Antibody Fv variants against a helix-turn-helix protein from Negativicutes

The target is a helix-turn-helix protein from Negativicutes, or possibly one domain of it. The site is a mostly helical surface with adjoining loops, where a tyrosine and aliphatic side chains lie beside polar ones.

Target sequence: MFAMRYKQIGAKIVYYRMLKSMTQEQLAEKAGISASYLSKIEHGKYAKNLPFTTLLLIAQALDVDVCEIIKE

Starting Fv: VH: QVQLVQSGAEVKKPGASVKVSCKASGYTSNDYVMNWVRQAPGQGLEWMGDILIEYGSTQYDKKFQGRVTMTRDTSISTAYMELSRLRSDDTAVYYCARTYVDVEDNTIQEVWGQGTTVTVSS VL: DIQMTQSPSFLSASVGDRVTITCRASQGINKNLAWYQQKPEKAPKRLIYAASNLESGVPSRFSGSGSGTEFTLTISSLQPEDFATYYCQQLFLYPSTFGQGTKLEIK

The two are predicted to dock like this:
Amino acid sequence: MFAMRYKQIGAKIVYYRMLKSMTQEQLAEKAGISASYLSKIEHGKYAKNLPFTTLLLIAQALDVDVCEIIKE
Amino acid sequence: QVQLVQSGAEVKKPGASVKVSCKASGYTSNDYVMNWVRQAPGQGLEWMGDILIEYGSTQYDKKFQGRVTMTRDTSISTAYMELSRLRSDDTAVYYCARTYVDVEDNTIQEVWGQGTTVTVSS
Amino acid sequence: DIQMTQSPSFLSASVGDRVTITCRASQGINKNLAWYQQKPEKAPKRLIYAASNLESGVPSRFSGSGSGTEFTLTISSLQPEDFATYYCQQLFLYPSTFGQGTKLEIK
Repeated sequence: MFAMRYKQIGAKIVYYRMLKSMTQEQLAEKAGISASYLSKIEHGKYAKNLPFTTLLLIAQALDVDVCEIIKE
Repeated sequence: QVQLVQSGAEVKKPGASVKVSCKASGYTSNDYVMNWVRQAPGQGLEWMGDILIEYGSTQYDKKFQGRVTMTRDTSISTAYMELSRLRSDDTAVYYCARTYVDVEDNTIQEVWGQGTTVTVSS
Repeated sequence: DIQMTQSPSFLSASVGDRVTITCRASQGINKNLAWYQQKPEKAPKRLIYAASNLESGVPSRFSGSGSGTEFTLTISSLQPEDFATYYCQQLFLYPSTFGQGTKLEIK
């Protein structure tokens, strides 16, 4: 249903992670999730299992407003 | 390892458009963002916008909104920046820049193109 | 937009000097700041990211510090190849604005 939106959210996470010069490992550690889980989120593969609280933790770790990750 | 090669210098008249290309070499399969930055003669750096290569989505500085279009052709690893309705104060060197992960040491690297001089004069 | 102000705009120094360049943001940007070096007729080169992290291959005489609104780039012992123009850039909010630059010249 929302497969493209979840891929866009994943791409936004990659975008901000690269902007802040962080590796997947660094962001995952700071967000309190596994690197493998973050990799799936970035590729849009965990759409059904991506809690909003996980998005908030990722946004906090990136030092960005979660709205920047969610908006088109 | 990753190199960005930009198209050559251009001379344009006011009111024209210019399209600058930026070709990546070194296999850019993880190329997610290309930034465009310009620098007028004797002046500082000015961020224009960027493009998320995988999806083609863009963000522009409001100063250029409506005049700038950033696109890409992933089949030839090339990004483009087109600026329309040129004015004399658009005379500048235009740079493309991106980040990537160096696979040898797992570090984030930044690479810049050599710059493209665009001169707008009557 | 976040305004980035560098000081000084121009600095004259000798080889071996300790040099400090300051960048001030018009609002808090936490540690979302990069420092660039640019030599004449060349593209900029990133030296520092996230306020204090040294880019790979950059000499250890370069260091960055600061958080919030005030940031410094320090060159502990100036070398001949360090004479250039230096820029800060905030990466907190779009547009990702640059400071106006600091030209570092040989005395």

Numbering is sequential along each chain and follows no antibody scheme. In the starting model, VH Val33, VH Asp50 and VL Tyr94 gather around target Tyr15. VH Ile108 rests on the target loop at Ser21 and Met22, and VL Asn32 hydrogen-bonds to target Lys20 and Asp63. All structures and binding outcomes here are predictions, untested by experiment. Each variant is compared with the parent, meaning the best design so far.

1. VL p.Tyr94Leu, in CDR-L3, is expected to enhance affinity greatly. The tyrosine both touches and hydrogen-bonds to target Tyr15, while leucine keeps only the nonpolar contact. A smaller aliphatic side chain may fit against that ring more comfortably, though the contacts alone do not explain so large a gain. This variant becomes the parent.

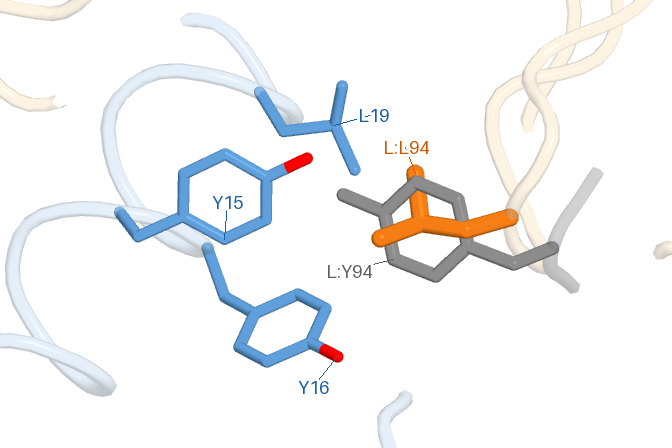
VL p.Tyr94Leu beside target Tyr15, Tyr16 and Leu19, with the old side chain gray, the new one orange and target residues blue. Only one of the repeated predictions is pictured each time, with dashes for its possible hydrogen bonds; some don't hold up in repeat predictions, and the text doesn't count them.

2. VH p.Ile108Gln + VL p.Asn32Gln, in CDR-H3 and CDR-L1, is expected to reduce affinity sharply. VH Ile108 lies across target Ser21, Met22 and Thr23; glutamine covers only Ser21 of these, hydrogen-bonding to it and to the target Met18 backbone. VL Gln32 still touches target Lys20 but lacks the asparagine's bonds to Lys20 and Asp63. The bond from VL Arg46 to target Ser21 also goes. Either edit could be responsible, and neither is kept.

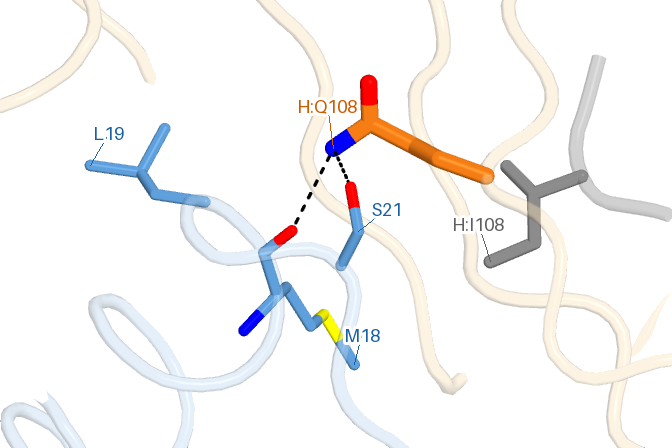
VH p.Ile108Gln near target Met18, Leu19 and Ser21, with the old binder superimposed on the new pose.

3. In CDR-H1, VH p.Val33Ile is expected to enhance affinity. Valine sits against target Tyr15 and Met18, and isoleucine holds both while reaching Leu19 too. The extra carbon probably fills this hydrophobic patch better while preserving the beta-branched shape. The edit is carried forward.

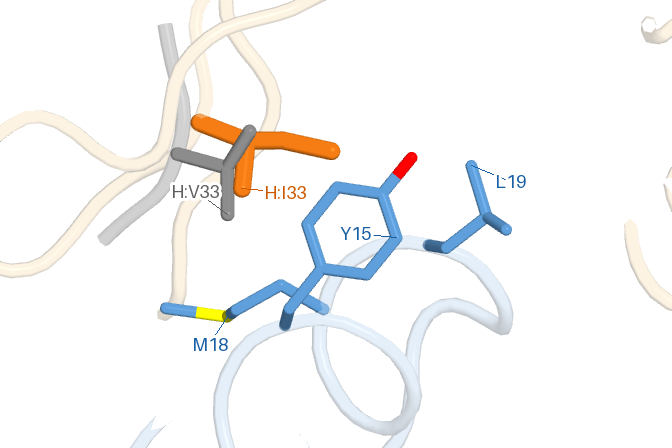
VH p.Val33Ile with target Tyr15, Met18 and Leu19.

4. Combining VH p.Tyr100Ile + VL p.Asn32Tyr, in CDR-H3 and CDR-L1, is expected to reduce affinity substantially. VH Tyr100 only grazes target Met18, and isoleucine finds no lasting contact. VL Tyr32 lies against target Lys20 and Asp63 but keeps only the hydrogen bond to Asp63. The VL Leu91 backbone also loses its bond to target Lys20. A bulky ring may upset this polar cluster, although removing VH Tyr100 could instead disturb CDR-H3. The parent stays.

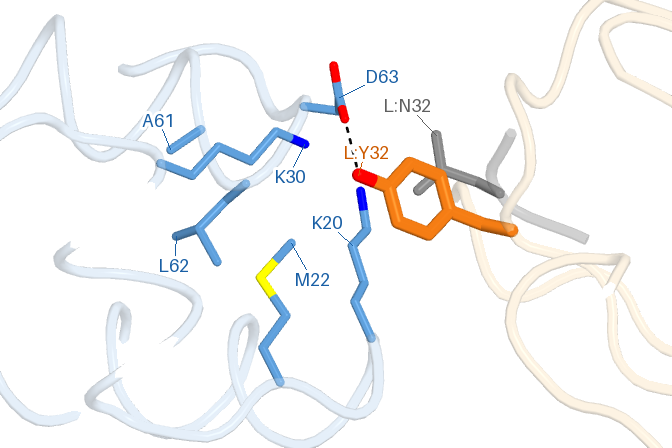
VL p.Asn32Tyr among target residues including Lys20, Met22 and Asp63.

5. VL p.Leu94Pro is expected to leave affinity about the same. Proline retains the CDR-L3 contact with target Tyr15 and adds Tyr16, which VL Leu93 now touches too. Further contacts appear at target Val14 and Met18, but the VL Leu91 backbone bond to target Lys20 disappears. These changes may offset each other, and the position seems to accept either compact nonpolar residue. Leucine is retained.

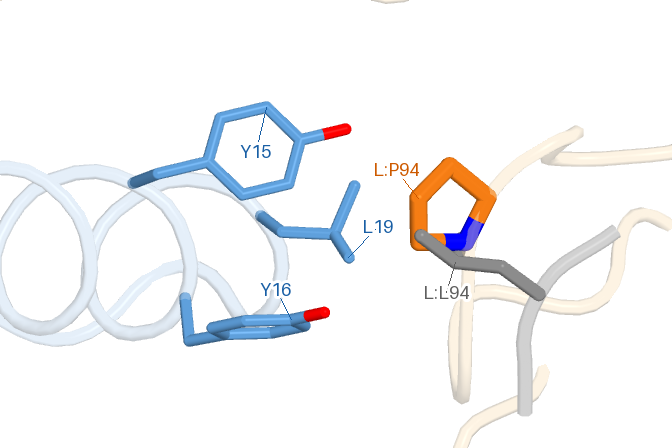
VL p.Leu94Pro next to target Tyr15, Tyr16 and Leu19.

6. The CDR-H3 edit VH p.Ile108Leu is expected to reduce affinity. Both isomers touch target Ser21, Met22 and Thr23, so the visible differences lie elsewhere: VH Ile33 loses target Leu19, VH Leu52 loses target Tyr15, and the VL Leu91 backbone lets go of target Lys20. Moving the side chain's branch point may shift how the whole Fv sits. Isoleucine stays.

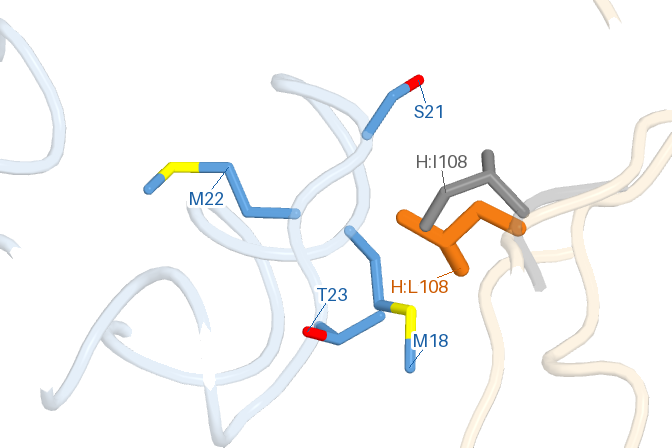
VH p.Ile108Leu with target Met18, Ser21, Met22 and Thr23.

7. VH p.Ile33Asp, in CDR-H1, is expected to reduce affinity severely. Isoleucine's contacts with target Tyr15, Met18 and Leu19 vanish, and the Fv docks differently, with aspartate hydrogen-bonding to the target backbone from Phe52 to Thr54 and to the Thr54 side chain. Burying a carboxylate against the original hydrophobic patch is probably too costly, so the new bonds are best read as a sign of displacement. The edit is dropped.

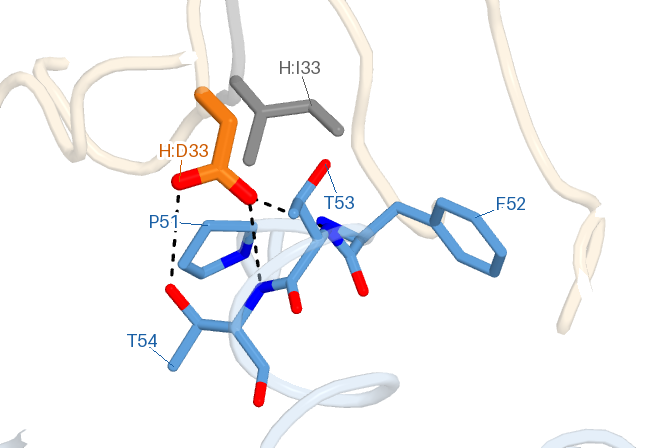
VH p.Ile33Asp near target Pro51, Phe52, Thr53 and Thr54, with the old binder superimposed on the new pose.

8. Together, VH p.Ser57Leu + VH p.Val101Leu, in CDR-H2 and CDR-H3, are expected to enhance affinity. VH Ser57 has no consistent partner, whereas leucine lies along the target helix at Ala11, Lys12 and Tyr15. VH residue 101 only brushes target Met18 and Thr23 in either form. Meanwhile VH Tyr55 gains target Val14, and VH Ile33 loses target Leu19. Added hydrophobic coverage of the helix is a plausible reason, but no variant separates the edits. Both enter the parent.

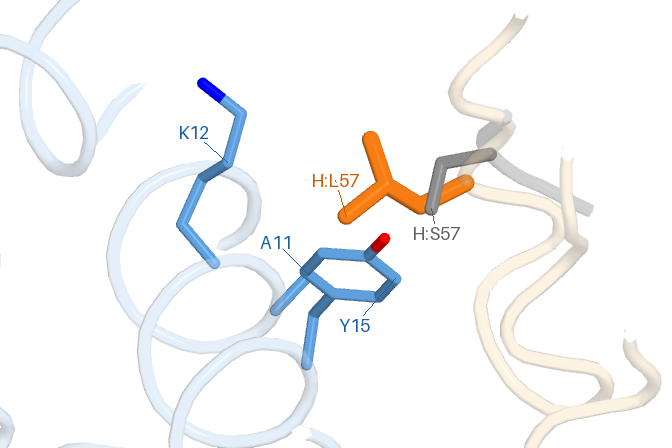
VH p.Ser57Leu alongside target Ala11, Lys12 and Tyr15.

9. At the base of CDR-H3, VH p.Thr99Asp is expected to reduce affinity greatly. Threonine scarcely reaches target Met18, while aspartate hydrogen-bonds to target Ser21. However, VL Tyr49 loses its contact with that serine, and the VL Leu91 backbone bond to target Lys20 breaks. The new bond probably cannot repay the cost of stripping water from a charge and unsettling its neighbors. Threonine is kept.

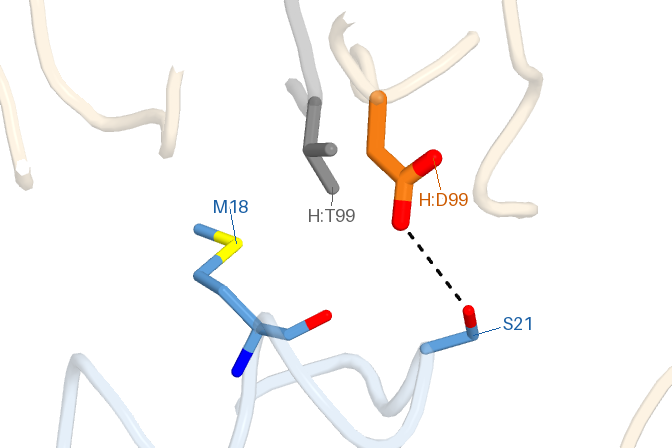
VH p.Thr99Asp with target Met18 and Ser21.

10. With VL p.Asn30Arg, in CDR-L1, predicted affinity is essentially unchanged. Asparagine's hydrogen bond to target Asp63 becomes a salt bridge, and both side chains rest against that residue. Desolvating and ordering a long, flexible arginine may use up what the charge pairing offers. The parent remains as it is.

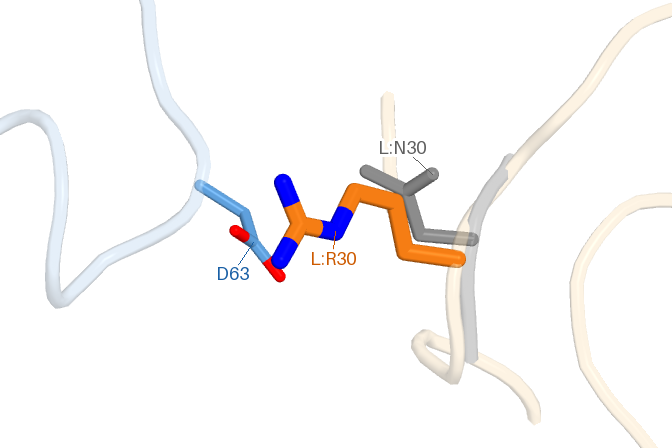
VL p.Asn30Arg beside target Asp63.

11. VH p.Gln109His, in CDR-H3, is expected to make no real difference to affinity. Although the position directly follows VH Ile108, neither glutamine nor histidine engages the target consistently, which likely explains the tolerance. The edit is not carried forward.

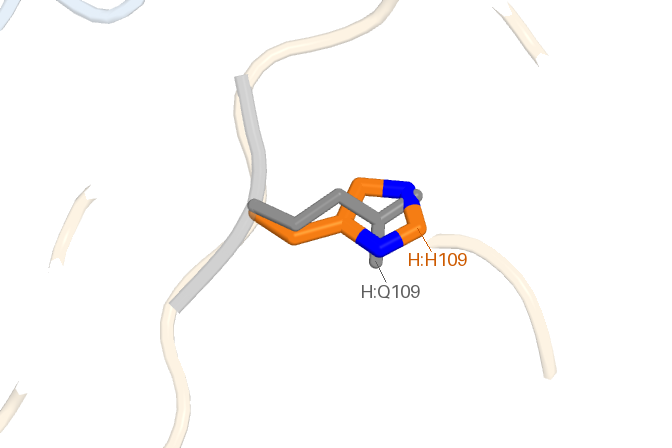
VH p.Gln109His, with no target residue near enough to draw.

12. In CDR-H2, VH p.Asp50Trp is expected to reduce affinity by a wide margin. Tryptophan still touches target Tyr15 but loses aspartate's hydrogen bond to it. Despite new contacts elsewhere, VH Ile33, Leu52 and Tyr55 lose target Met18, Tyr15 and Val14, respectively. The large indole probably crowds its neighbors as well as removing a good acceptor for the tyrosine hydroxyl. Aspartate stays.

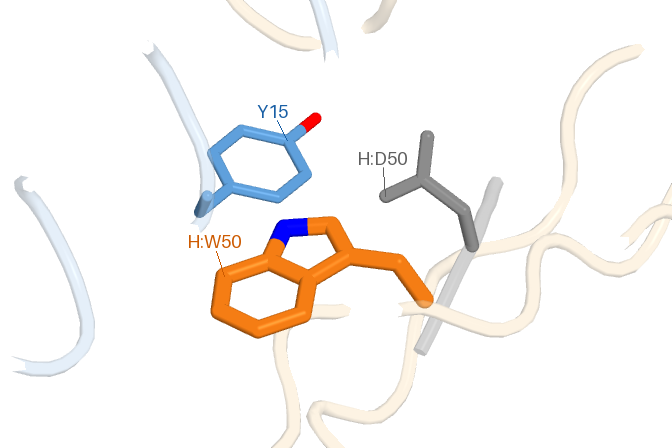
VH p.Asp50Trp next to target Tyr15.

13. Affinity is expected to hold steady with VH p.Asp31Asn, in CDR-H1. Both side chains have only a glancing contact with target Met18. Since the edit removes a charge while largely preserving shape, that charge seems to matter little here. The parent is retained.

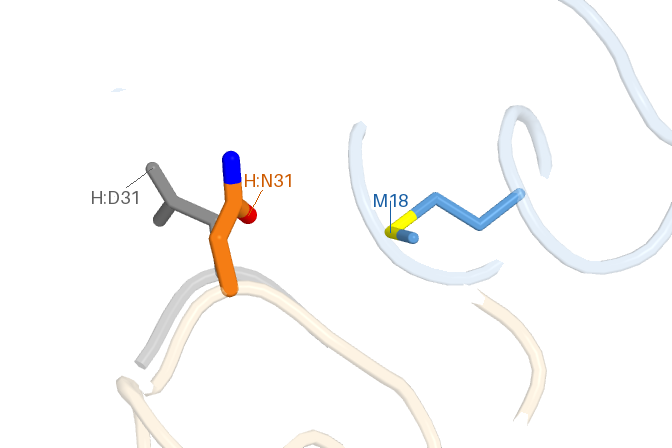
VH p.Asp31Asn near target Met18.

14. VH p.Asn106Ser, in CDR-H3, is expected to leave affinity much as it is. Asparagine skims target Thr23 and Glu25, and the shorter serine skims only Thr23. There is apparently little to lose at this edge of the site. The edit is not kept.

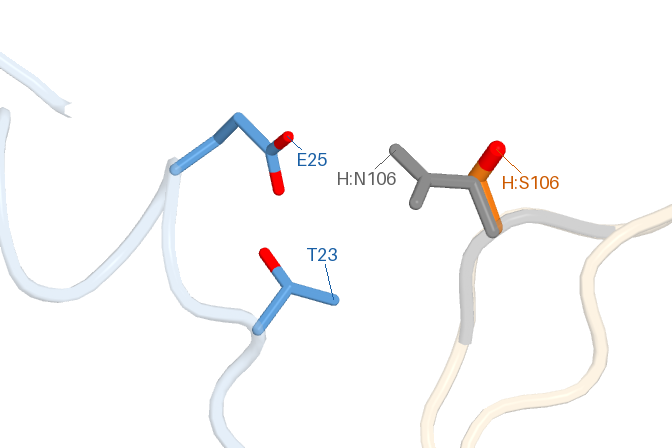
VH p.Asn106Ser with target Thr23 and Glu25.

15. For VH p.Gln59Glu, in CDR-H2, no appreciable change in affinity is predicted. Glutamate leans on target Tyr15 as glutamine does, though VH Tyr55 loses target Val14. The similar shape probably preserves the contact, with the charge perhaps remaining in water. Glutamine stays.

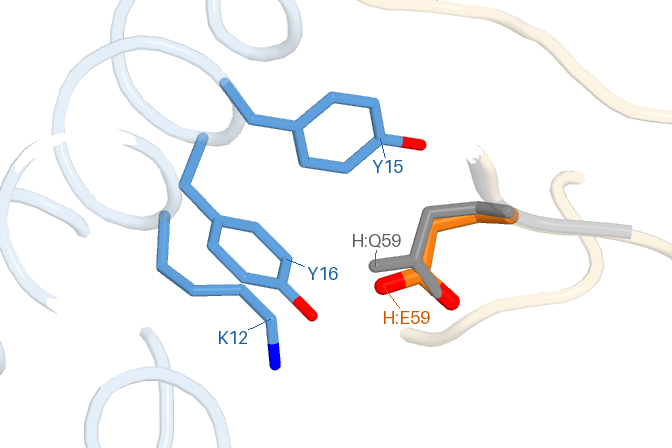
VH p.Gln59Glu beside target Lys12, Tyr15 and Tyr16.

The best design overall is variant 8, which carries VL p.Tyr94Leu + VH p.Val33Ile + VH p.Ser57Leu + VH p.Val101Leu. These edits are expected to enhance affinity greatly over the start, and the interface is modelled with confidence.

Final Fv: VH: QVQLVQSGAEVKKPGASVKVSCKASGYTSNDYIMNWVRQAPGQGLEWMGDILIEYGLTQYDKKFQGRVTMTRDTSISTAYMELSRLRSDDTAVYYCARTYLDVEDNTIQEVWGQGTTVTVSS VL: DIQMTQSPSFLSASVGDRVTITCRASQGINKNLAWYQQKPEKAPKRLIYAASNLESGVPSRFSGSGSGTEFTLTISSLQPEDFATYYCQQLFLLPSTFGQGTKLEIK

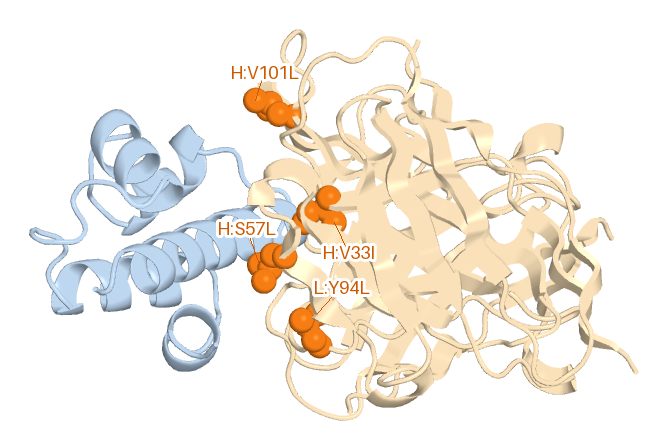
The final complex, with the target pale blue, the binder pale orange and side chains that differ from the start as orange spheres.

Against this target, the predictions favor moderately sized nonpolar side chains around Tyr15 and its helix. That means leucine or proline over tyrosine at VL 94, and isoleucine over valine at VH 33. Leucine at VH 57 fits the pattern, though its benefit is seen only together with VH Leu101. Within this cluster, the hydrogen-bonding aspartate at VH 50 is much preferred to tryptophan.

On the target's Ser21 and Met22 loop, the models prefer isoleucine at VH 108, even over leucine. Asparagine at VL 32, which links target Lys20 and Asp63, looks worth keeping, with the caveat that both replacements come paired with other edits. The edits tried at VL 30 and at VH 31, 59, 106 and 109 make little predicted difference. What the predictions advise against is a negative charge at VH 33 or 99, a bulky ring at VH 50, and any new hydrogen bond gained at the expense of the surrounding fit.